Antibody Fv variants against a bacterial DUF4143 domain-containing protein

Target sequence: MVNFILENAEGKVVGIEVKASSTVTGRDFKGLHALSEAIGKRFHRGIVLYTGTENIPFGKYLHALPVSYLWTYGTKKQNRK

Starting Fv, numbered sequentially along each chain: VH: QVQLKESGPGLVAPSQSLSITCTVSGFSLTSYNVNWVRQPPGKGLEWLGMIDIGGNTDYNSALKSRLSISKDNSKSQVFLKMNSLHTDDTARYYCARISKMSADYWGQGTTLTVSS VL: DIQMTQSPASLSASVGETVTITCRASGNIYKWLAWYQQKQGKSPQLLVYYASNLADGVPSRFSGSGSGTQYSLKINSLQPEDFGSYYCQHTYDDERTFGGGTKLEIK

In silico complex, binder last:
Amino acid sequence: MVNFILENAEGKVVGIEVKASSTVTGRDFKGLHALSEAIGKRFHRGIVLYTGTENIPFGKYLHALPVSYLWTYGTKKQNRK
Amino acid sequence: QVQLKESGPGLVAPSQSLSITCTVSGFSLTSYNVNWVRQPPGKGLEWLGMIDIGGNTDYNSALKSRLSISKDNSKSQVFLKMNSLHTDDTARYYCARISKMSADYWGQGTTLTVSS
Amino acid sequence: DIQMTQSPASLSASVGETVTITCRASGNIYKWLAWYQQKQGKSPQLLVYYASNLADGVPSRFSGSGSGTQYSLKINSLQPEDFGSYYCQHTYDDERTFGGGTKLEIK
């Protein structure tokens, strides 16, 4: 299940999952895949926030990001609002 | 320079235990997860398990009752222990760093022979 | 418990040819698949992650593709250094199972 959904005025959506582990598998993105299929072109990005250290892009739309980025990426929409 | 090097006993009798040490350099065990993988002679790769930054582990379910993975961050070492060895456990054993959910750097491996 | 079926088990080809190796997963892995190359007597090396992303330093003649349960590694214009064994691995679940491997030999 996607933990957070951010939407801008144009209806573009960022989905965010939070995982309390440094281990990430493709299963951690299952909710983000489901969101993308449900909303189509409105899907902008899917992010798993985790306790690892790598900023990992998976293709154009999916990322794994360190949870620490919430306070180093305060201007990024996907992390705070 | 990222490096991993496995060190183990070489030859072990059946029913004994295996202990292999993976010594890493060029990266920190507080920043990257590590895999263990083995390859029997003339055969393919078999995933054994992994240990994450925080010390949590996942194991191959067929081997889980006999496997233990641990680490010492301050010594830059990851440990593989396997109990109740069989001759079928004869293989080359590798540790590998996990990056981008995949194994990007591998040790050269160490051979274990289980022989009566 | 997702199993990977890799084909062919062995393949002979000439330098300059294009070859394709396939992996089939027993369930949907949503492109969470990696490819590795292992030359004789050497450790494996990562070629592709997330089905189609080339690892750093991998020549562009290698490409990965696929979705769902069906995935492929394509090697264009084979070079002498490309022969060896190739393995897929899914990274969708906690058990990160490898395929059985494909041995690529030069004619």

All structures and binding outcomes described here were predicted by computation, and none was measured in an assay.

1. The first variant combined heavy-chain I53Y with light-chain Y49I. Ile53 had rested against target Ser22 and made a backbone hydrogen bond to it, while framework Tyr49 only grazed target Pro57. The variant scored below the starting design, which remained the parent. No reliable binding pose emerged; the larger ring at position 53 may have crowded the target loop, but neither substitution was tested alone.

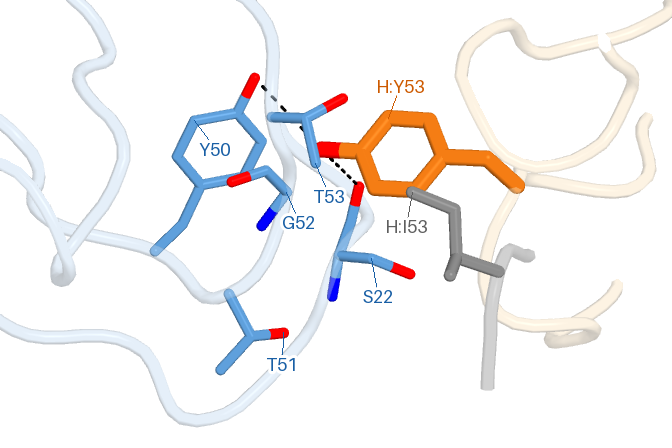
Heavy-chain I53Y, with the old side chain in gray, the new one in orange and target residues, including Ser22 and Thr53, in blue. Each close-up shows one of several predicted models, with close polar atoms joined by dashes; a bond that most other predictions lack is treated as absent in the text.

2. Light-chain Y92R+R96L altered CDR-L3. Tyr92 had lain against target Gly26 and Arg27, with backbone hydrogen bonds to both and to Thr25; Arg96 had skimmed target Thr23 through Thr25. By the model, this variant was far less likely to bind than the parent. It could not be placed with confidence, perhaps because the new side chains disturbed the loop shape behind those bonds.

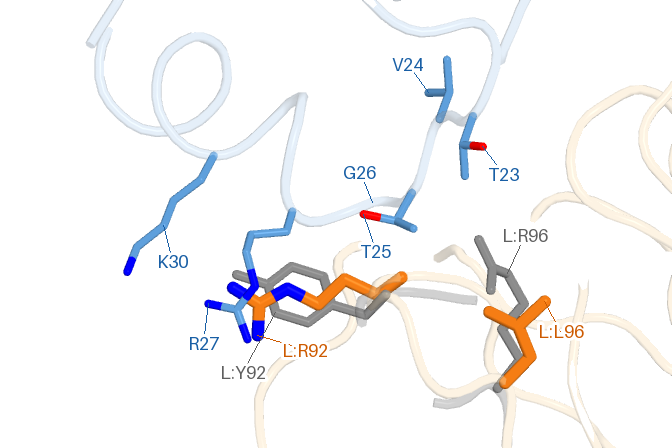
Light-chain Y92R+R96L laid onto the parent's pose, near target Thr23 through Arg27.

3. Heavy-chain M101W was paired with light-chain D93E. Met101 had nestled against target Val24, Thr25 and Phe58, and Asp93 had formed a salt bridge with target Arg27. The pair scored far below the parent and gave no dependable pose. A rigid indole may not fit where flexible methionine did, or the longer glutamate may have misplaced the charge.

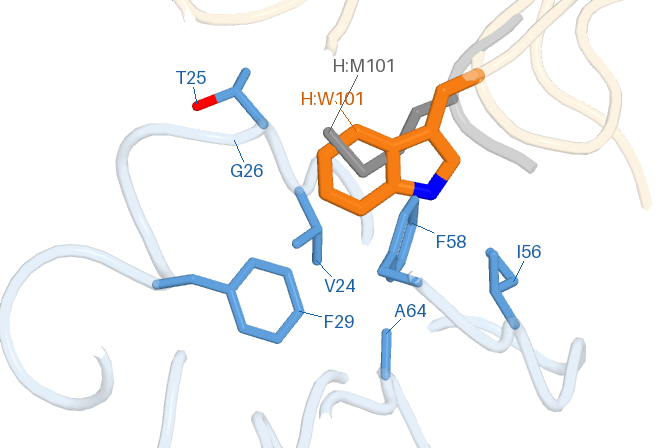
Heavy-chain M101W among target Val24, Thr25, Ile56 and Phe58.

4. Heavy-chain S31P replaced a CDR-H1 serine that made a backbone hydrogen bond to target Thr53. It scored below the parent, and its placement was uncertain. Proline lacks an amide hydrogen and restricts the backbone, so it plausibly distorted this loop.

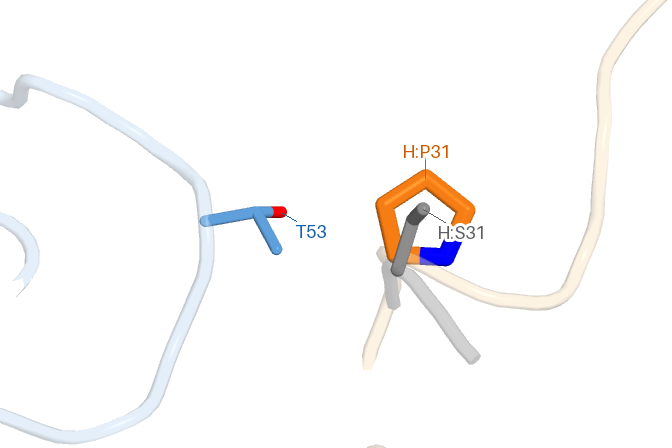
Heavy-chain S31P beside target Thr53.

5. Heavy-chain D52L came with light-chain W32L. Asp52 had hydrogen-bonded to target Ser21, Ser22 and Thr23, while Trp32 had covered target Gly26, Phe29 and Phe58 and hydrogen-bonded to His33. The model rated binding far less likely than for the parent and found no convincing pose. A leucine side chain cannot accept aspartate's hydrogen bonds, a possible cause that this pairing did not isolate.

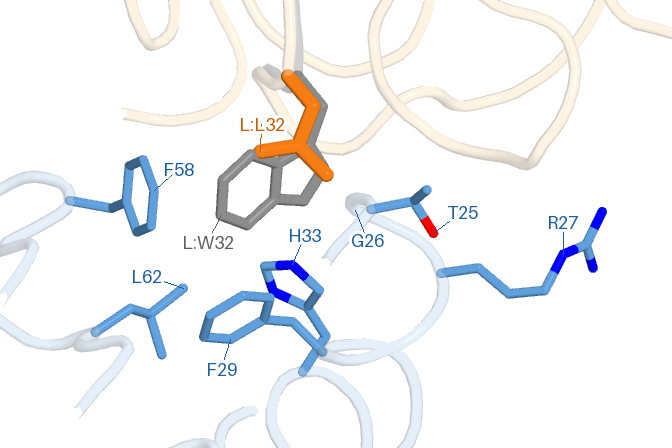
Light-chain W32L laid onto the parent's pose, near target Gly26, Phe29, His33 and Phe58.

6. The next variant carried heavy-chain N33H and light-chain Y92N. Asn33 had hydrogen-bonded to the backbone of target Ser22, and Tyr92 had engaged target Thr25 through Arg27. Together they scored far below the parent. With no trustworthy pose, the loss could not be traced to either site.

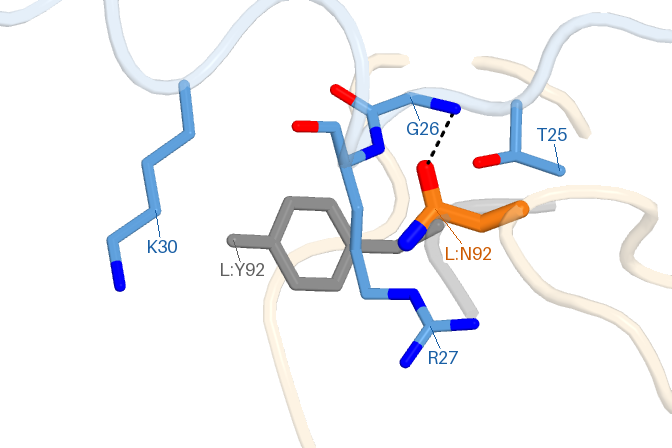
Light-chain Y92N near target Thr25, Gly26, Arg27 and Lys30.

7. Heavy-chain N33K changed only the CDR-H1 asparagine bonded to the backbone of target Ser22. This variant was far less likely to bind than the parent, by the model. No settled pose was found; lysine was probably too long to reproduce a close polar contact, and it also added a charge.

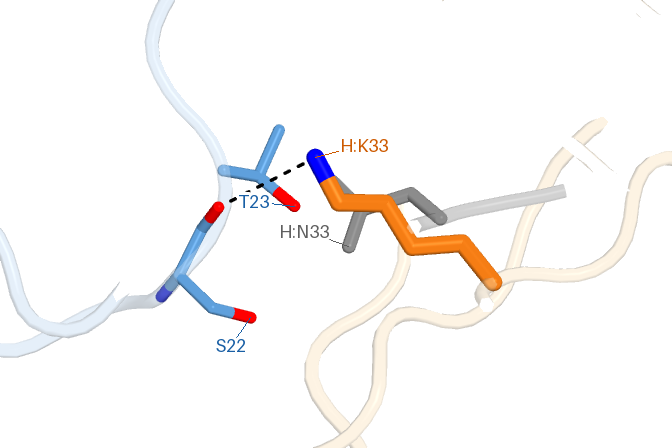
Heavy-chain N33K beside target Ser22 and Thr23.

8. Heavy-chain D58T was combined with light-chain Y30L. Asp58 had only brushed target Thr23, and Tyr30 had leaned on target His33. The variant scored above the parent and replaced it. Leu30 kept the His33 contact, Thr58 made no lasting contact, and light-chain Arg96 gained a hydrogen bond to the backbone of target Val24. That bond may have helped, though neither substitution could be credited alone.

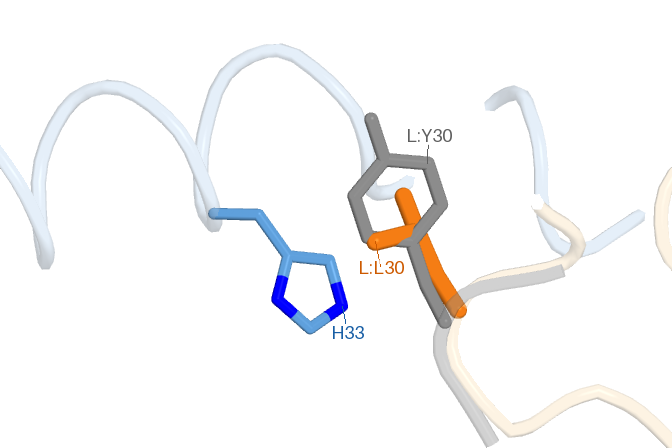
Light-chain Y30L beside target His33.

9. Heavy-chain G54A added a methyl group to a CDR-H2 residue at the fringe of target Ser22. It scored about level with the parent and was not kept. Alanine's contact was just as marginal, suggesting that the methyl was tolerated but contributed little.

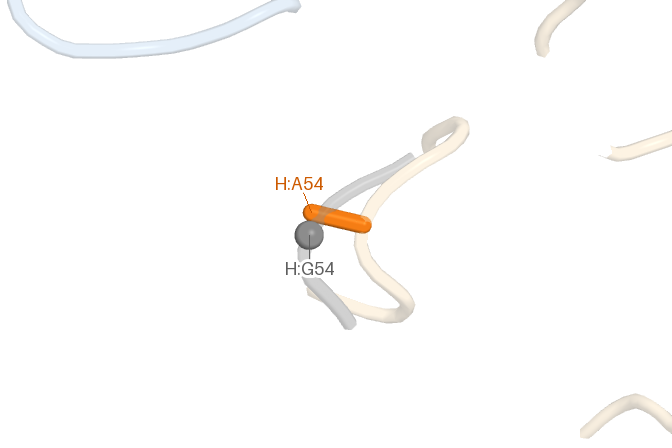
Heavy-chain G54A, with no target residue close enough to be drawn.

10. Light-chain L30Y+Y50L restored tyrosine where Leu30 met target His33 and replaced the CDR-L2 ring lying against target Phe58. The result scored below the parent. Both positions kept their partners and light-chain Lys31 reached Phe58, but heavy-chain Lys100 and Met101 lost their packing against target Ile56 and Phe58, respectively. A looser fit of CDR-H3 may explain the drop.

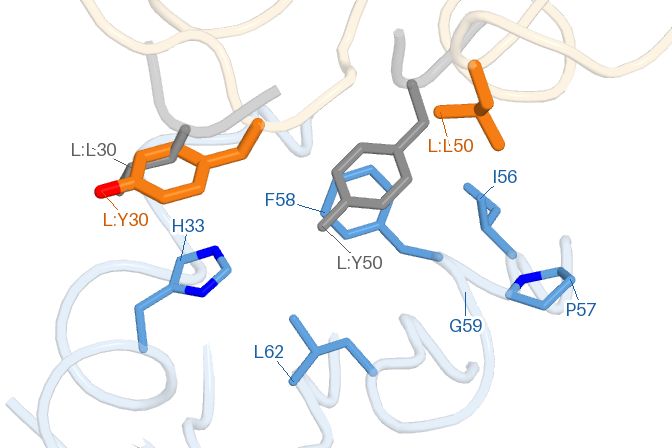
Light-chain L30Y+Y50L near target His33, Ile56, Pro57 and Phe58.

11. Heavy-chain D52Q accompanied light-chain Y92K. In this parent, Asp52 hydrogen-bonded to target Ser22 and Thr23, and Tyr92 still held target Thr25 through Arg27. Binding became less likely, by the model, and the pose was unresolved. Glutamine may have been too long for the polar loop, or lysine may have been repelled by target Arg27 and Lys30.

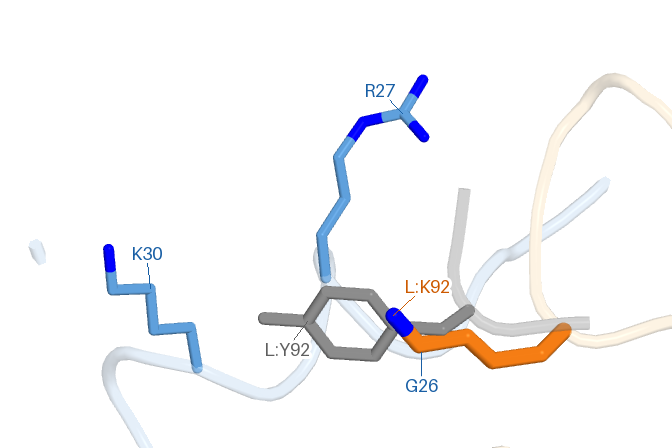
Light-chain Y92K near target Gly26, Arg27 and Lys30.

12. Light-chain Y50F+Y92M exchanged two tyrosines, the first against target Phe58 and the second along target Thr25 through Arg27. The model judged this variant about as likely to bind as the parent, which was retained. Both new residues preserved the old contacts, and light-chain Tyr49 settled against Phe58. Apparently position 50 did not need its hydroxyl, and position 92 could make its backbone bonds without a ring.

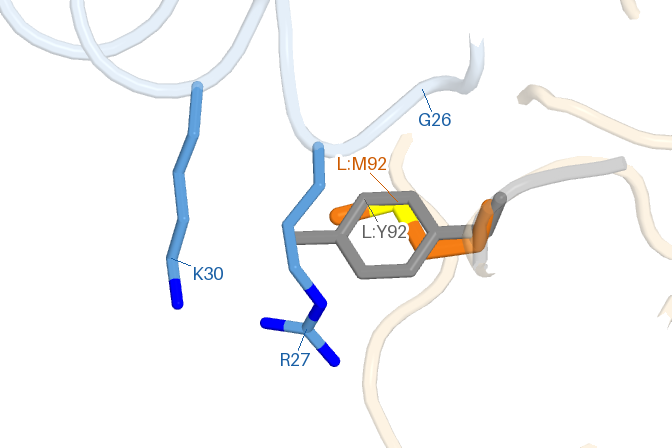
Light-chain Y92M near target Gly26, Arg27 and Lys30.

13. Heavy-chain S31Q+I53A changed two residues with backbone hydrogen bonds, Ser31 to target Thr53 and Ile53 to target Ser22. Each had also packed against its partner, and Ile53 against target Gly52. Scoring above the parent, this variant became the new one. Gln31 kept the packing without the bond, Ala53 kept the bond without the packing, and light-chain Tyr49 gained contact with target Phe58. These contacts did not clearly explain the gain.

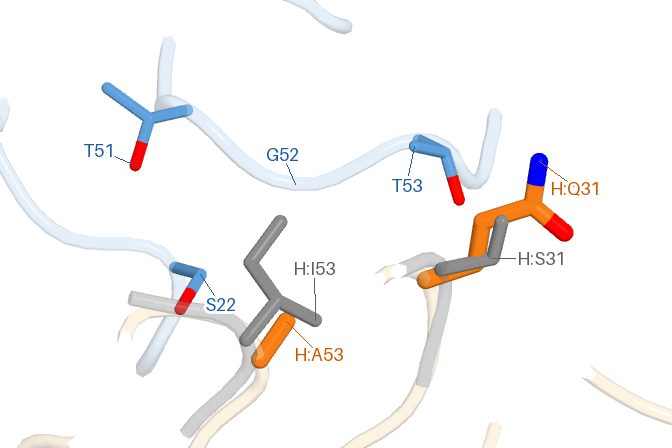
Heavy-chain S31Q+I53A near target Ser22, Thr51, Gly52 and Thr53.

14. Heavy-chain S99N enlarged the CDR-H3 serine that hydrogen-bonded to target Glu54. It scored far below the parent. Asn99 hardly reached Glu54, and light-chain Tyr49 came away from target Phe58. The short hydroxyl probably met the glutamate in a geometry that an amide could not match.

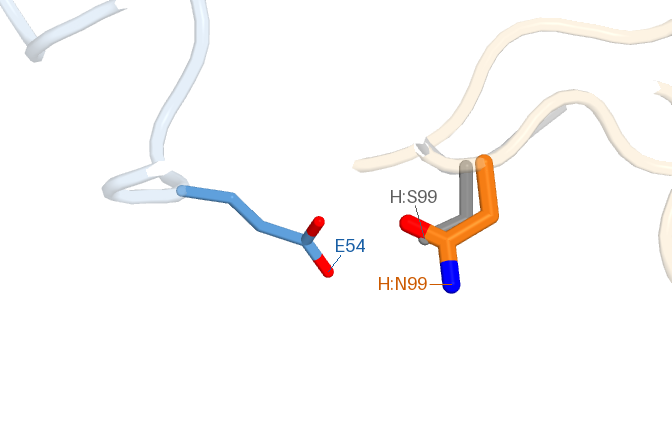
Heavy-chain S99N beside target Glu54.

15. Light-chain D93P+D94S removed two acidic residues: Asp93, salt-bridged to target Arg27, and Asp94, in faint contact with target Thr25. By the model, the variant was far less likely to bind than the parent, and it had no credible pose. Loss of the charge pair was a likely cause, although proline may also have bent CDR-L3.

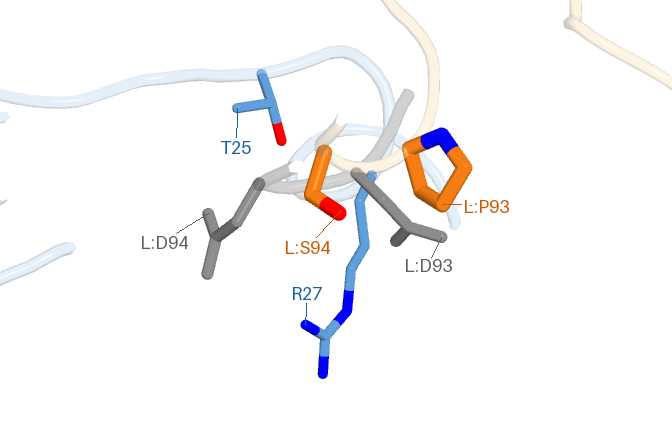
Light-chain D93P+D94S near target Thr25 and Arg27.

16. Heavy-chain Q31V+G54M replaced Gln31, which lay against target Thr53, and Gly54, which now made a backbone hydrogen bond to target Ser22. The pair scored below the parent. Met54 kept the bond and added packing against Ser22, but Val31 scarcely met Thr53. Heavy-chain Ala53 also lost its Ser22 bond, and light-chain Tyr49 its contact with target Phe58. The losses may have outweighed the added packing.

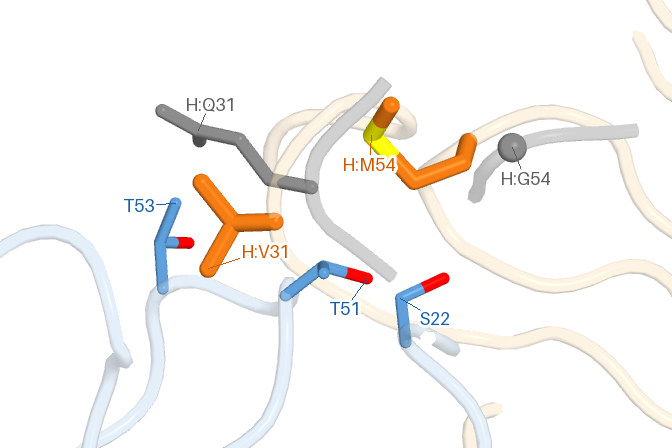
Heavy-chain Q31V+G54M near target Ser22, Thr51 and Thr53.

17. Heavy-chain I98V shortened a CDR-H3 residue that only grazed target Glu54. The model found it less likely to bind than the parent. Val98 remained peripheral, while light-chain Tyr49 lost its packing against target Phe58. The direct contacts explained little; isoleucine may have supported the loop from within.

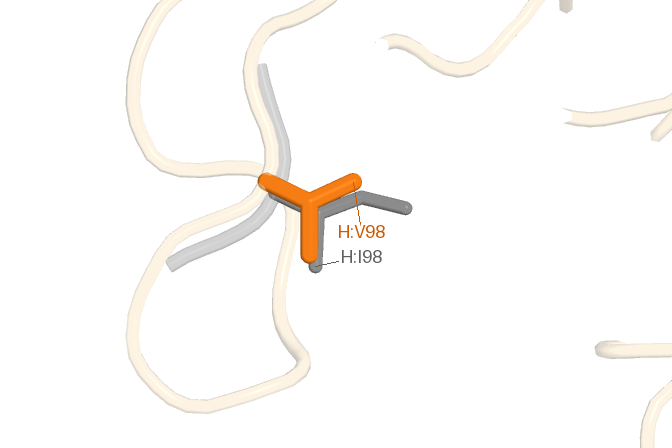
Heavy-chain I98V, with no target residue near enough to be drawn.

18. Light-chain W32S put a small polar residue in place of the CDR-L1 tryptophan that covered target Gly26, Phe29 and Phe58 and hydrogen-bonded to His33. The variant scored far above the parent and was carried forward. Ser32 only skimmed Gly26 and Phe58, but light-chain Leu30 now reached Phe58 and heavy-chain Asp52 packed against target Ser22. Heavy-chain Lys100 lost its packing against target Ile56, as did light-chain Tyr49 against Phe58. Despite its contacts, the bulky indole may have kept the Fv from seating well.

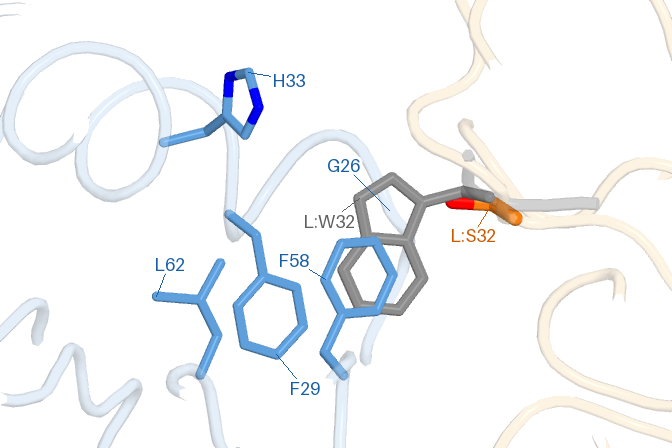
Light-chain W32S among target Gly26, Phe29, His33 and Phe58.

The best design carried heavy-chain S31Q+I53A+D58T and light-chain Y30L+W32S. It scored far above the starting design, and its interface was predicted with confidence.

Final sequence: VH: QVQLKESGPGLVAPSQSLSITCTVSGFSLTQYNVNWVRQPPGKGLEWLGMIDAGGNTTYNSALKSRLSISKDNSKSQVFLKMNSLHTDDTARYYCARISKMSADYWGQGTTLTVSS VL: DIQMTQSPASLSASVGETVTITCRASGNILKSLAWYQQKQGKSPQLLVYYASNLADGVPSRFSGSGSGTQYSLKINSLQPEDFGSYYCQHTYDDERTFGGGTKLEIK

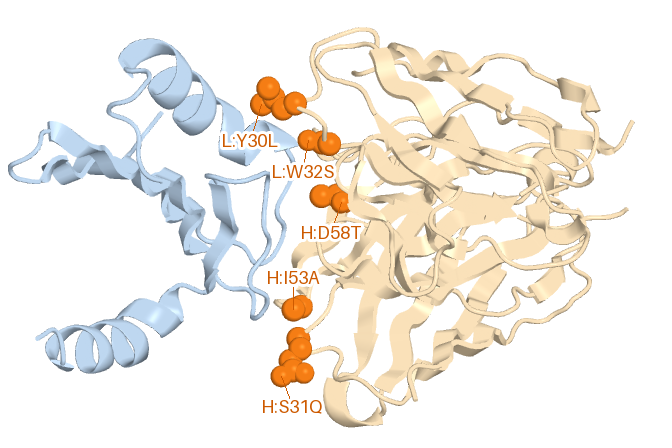
The final complex, with the target in pale blue, the binder in pale orange and side chains that differ from the start as orange spheres.

The predictions favored short polar side chains at the heavy-chain anchors: Asn33 and Asp52 facing target Ser21 through Thr23, and Ser99 facing target Glu54. Single substitutions supported this at positions 33 and 99, whereas Asp52 was changed only in pairs. On the light chain, the backbones of Thr91 and Tyr92 held target Thr25 through Arg27, Arg96 bonded to target Val24, and acidic Asp93 paired with target Arg27. Light-chain position 92 accepted tyrosine or methionine.

Around target Phe58, the favored arrangement had flexible heavy-chain Met101 and, on the light chain, an aromatic residue at 50, leucine at 30 and a small serine at 32. Only the serine's benefit was isolated. Heavy-chain Gln31 and Ala53 were favored as a pair.

The predictions argued against lengthening the polar anchors, placing proline at heavy-chain 31 or trimming heavy-chain Ile98. Less certainly, because these substitutions came in pairs, they also disfavored large rings at heavy-chain 53 and 101, basic residues or asparagine at light-chain 92, and replacement of light-chain Asp93.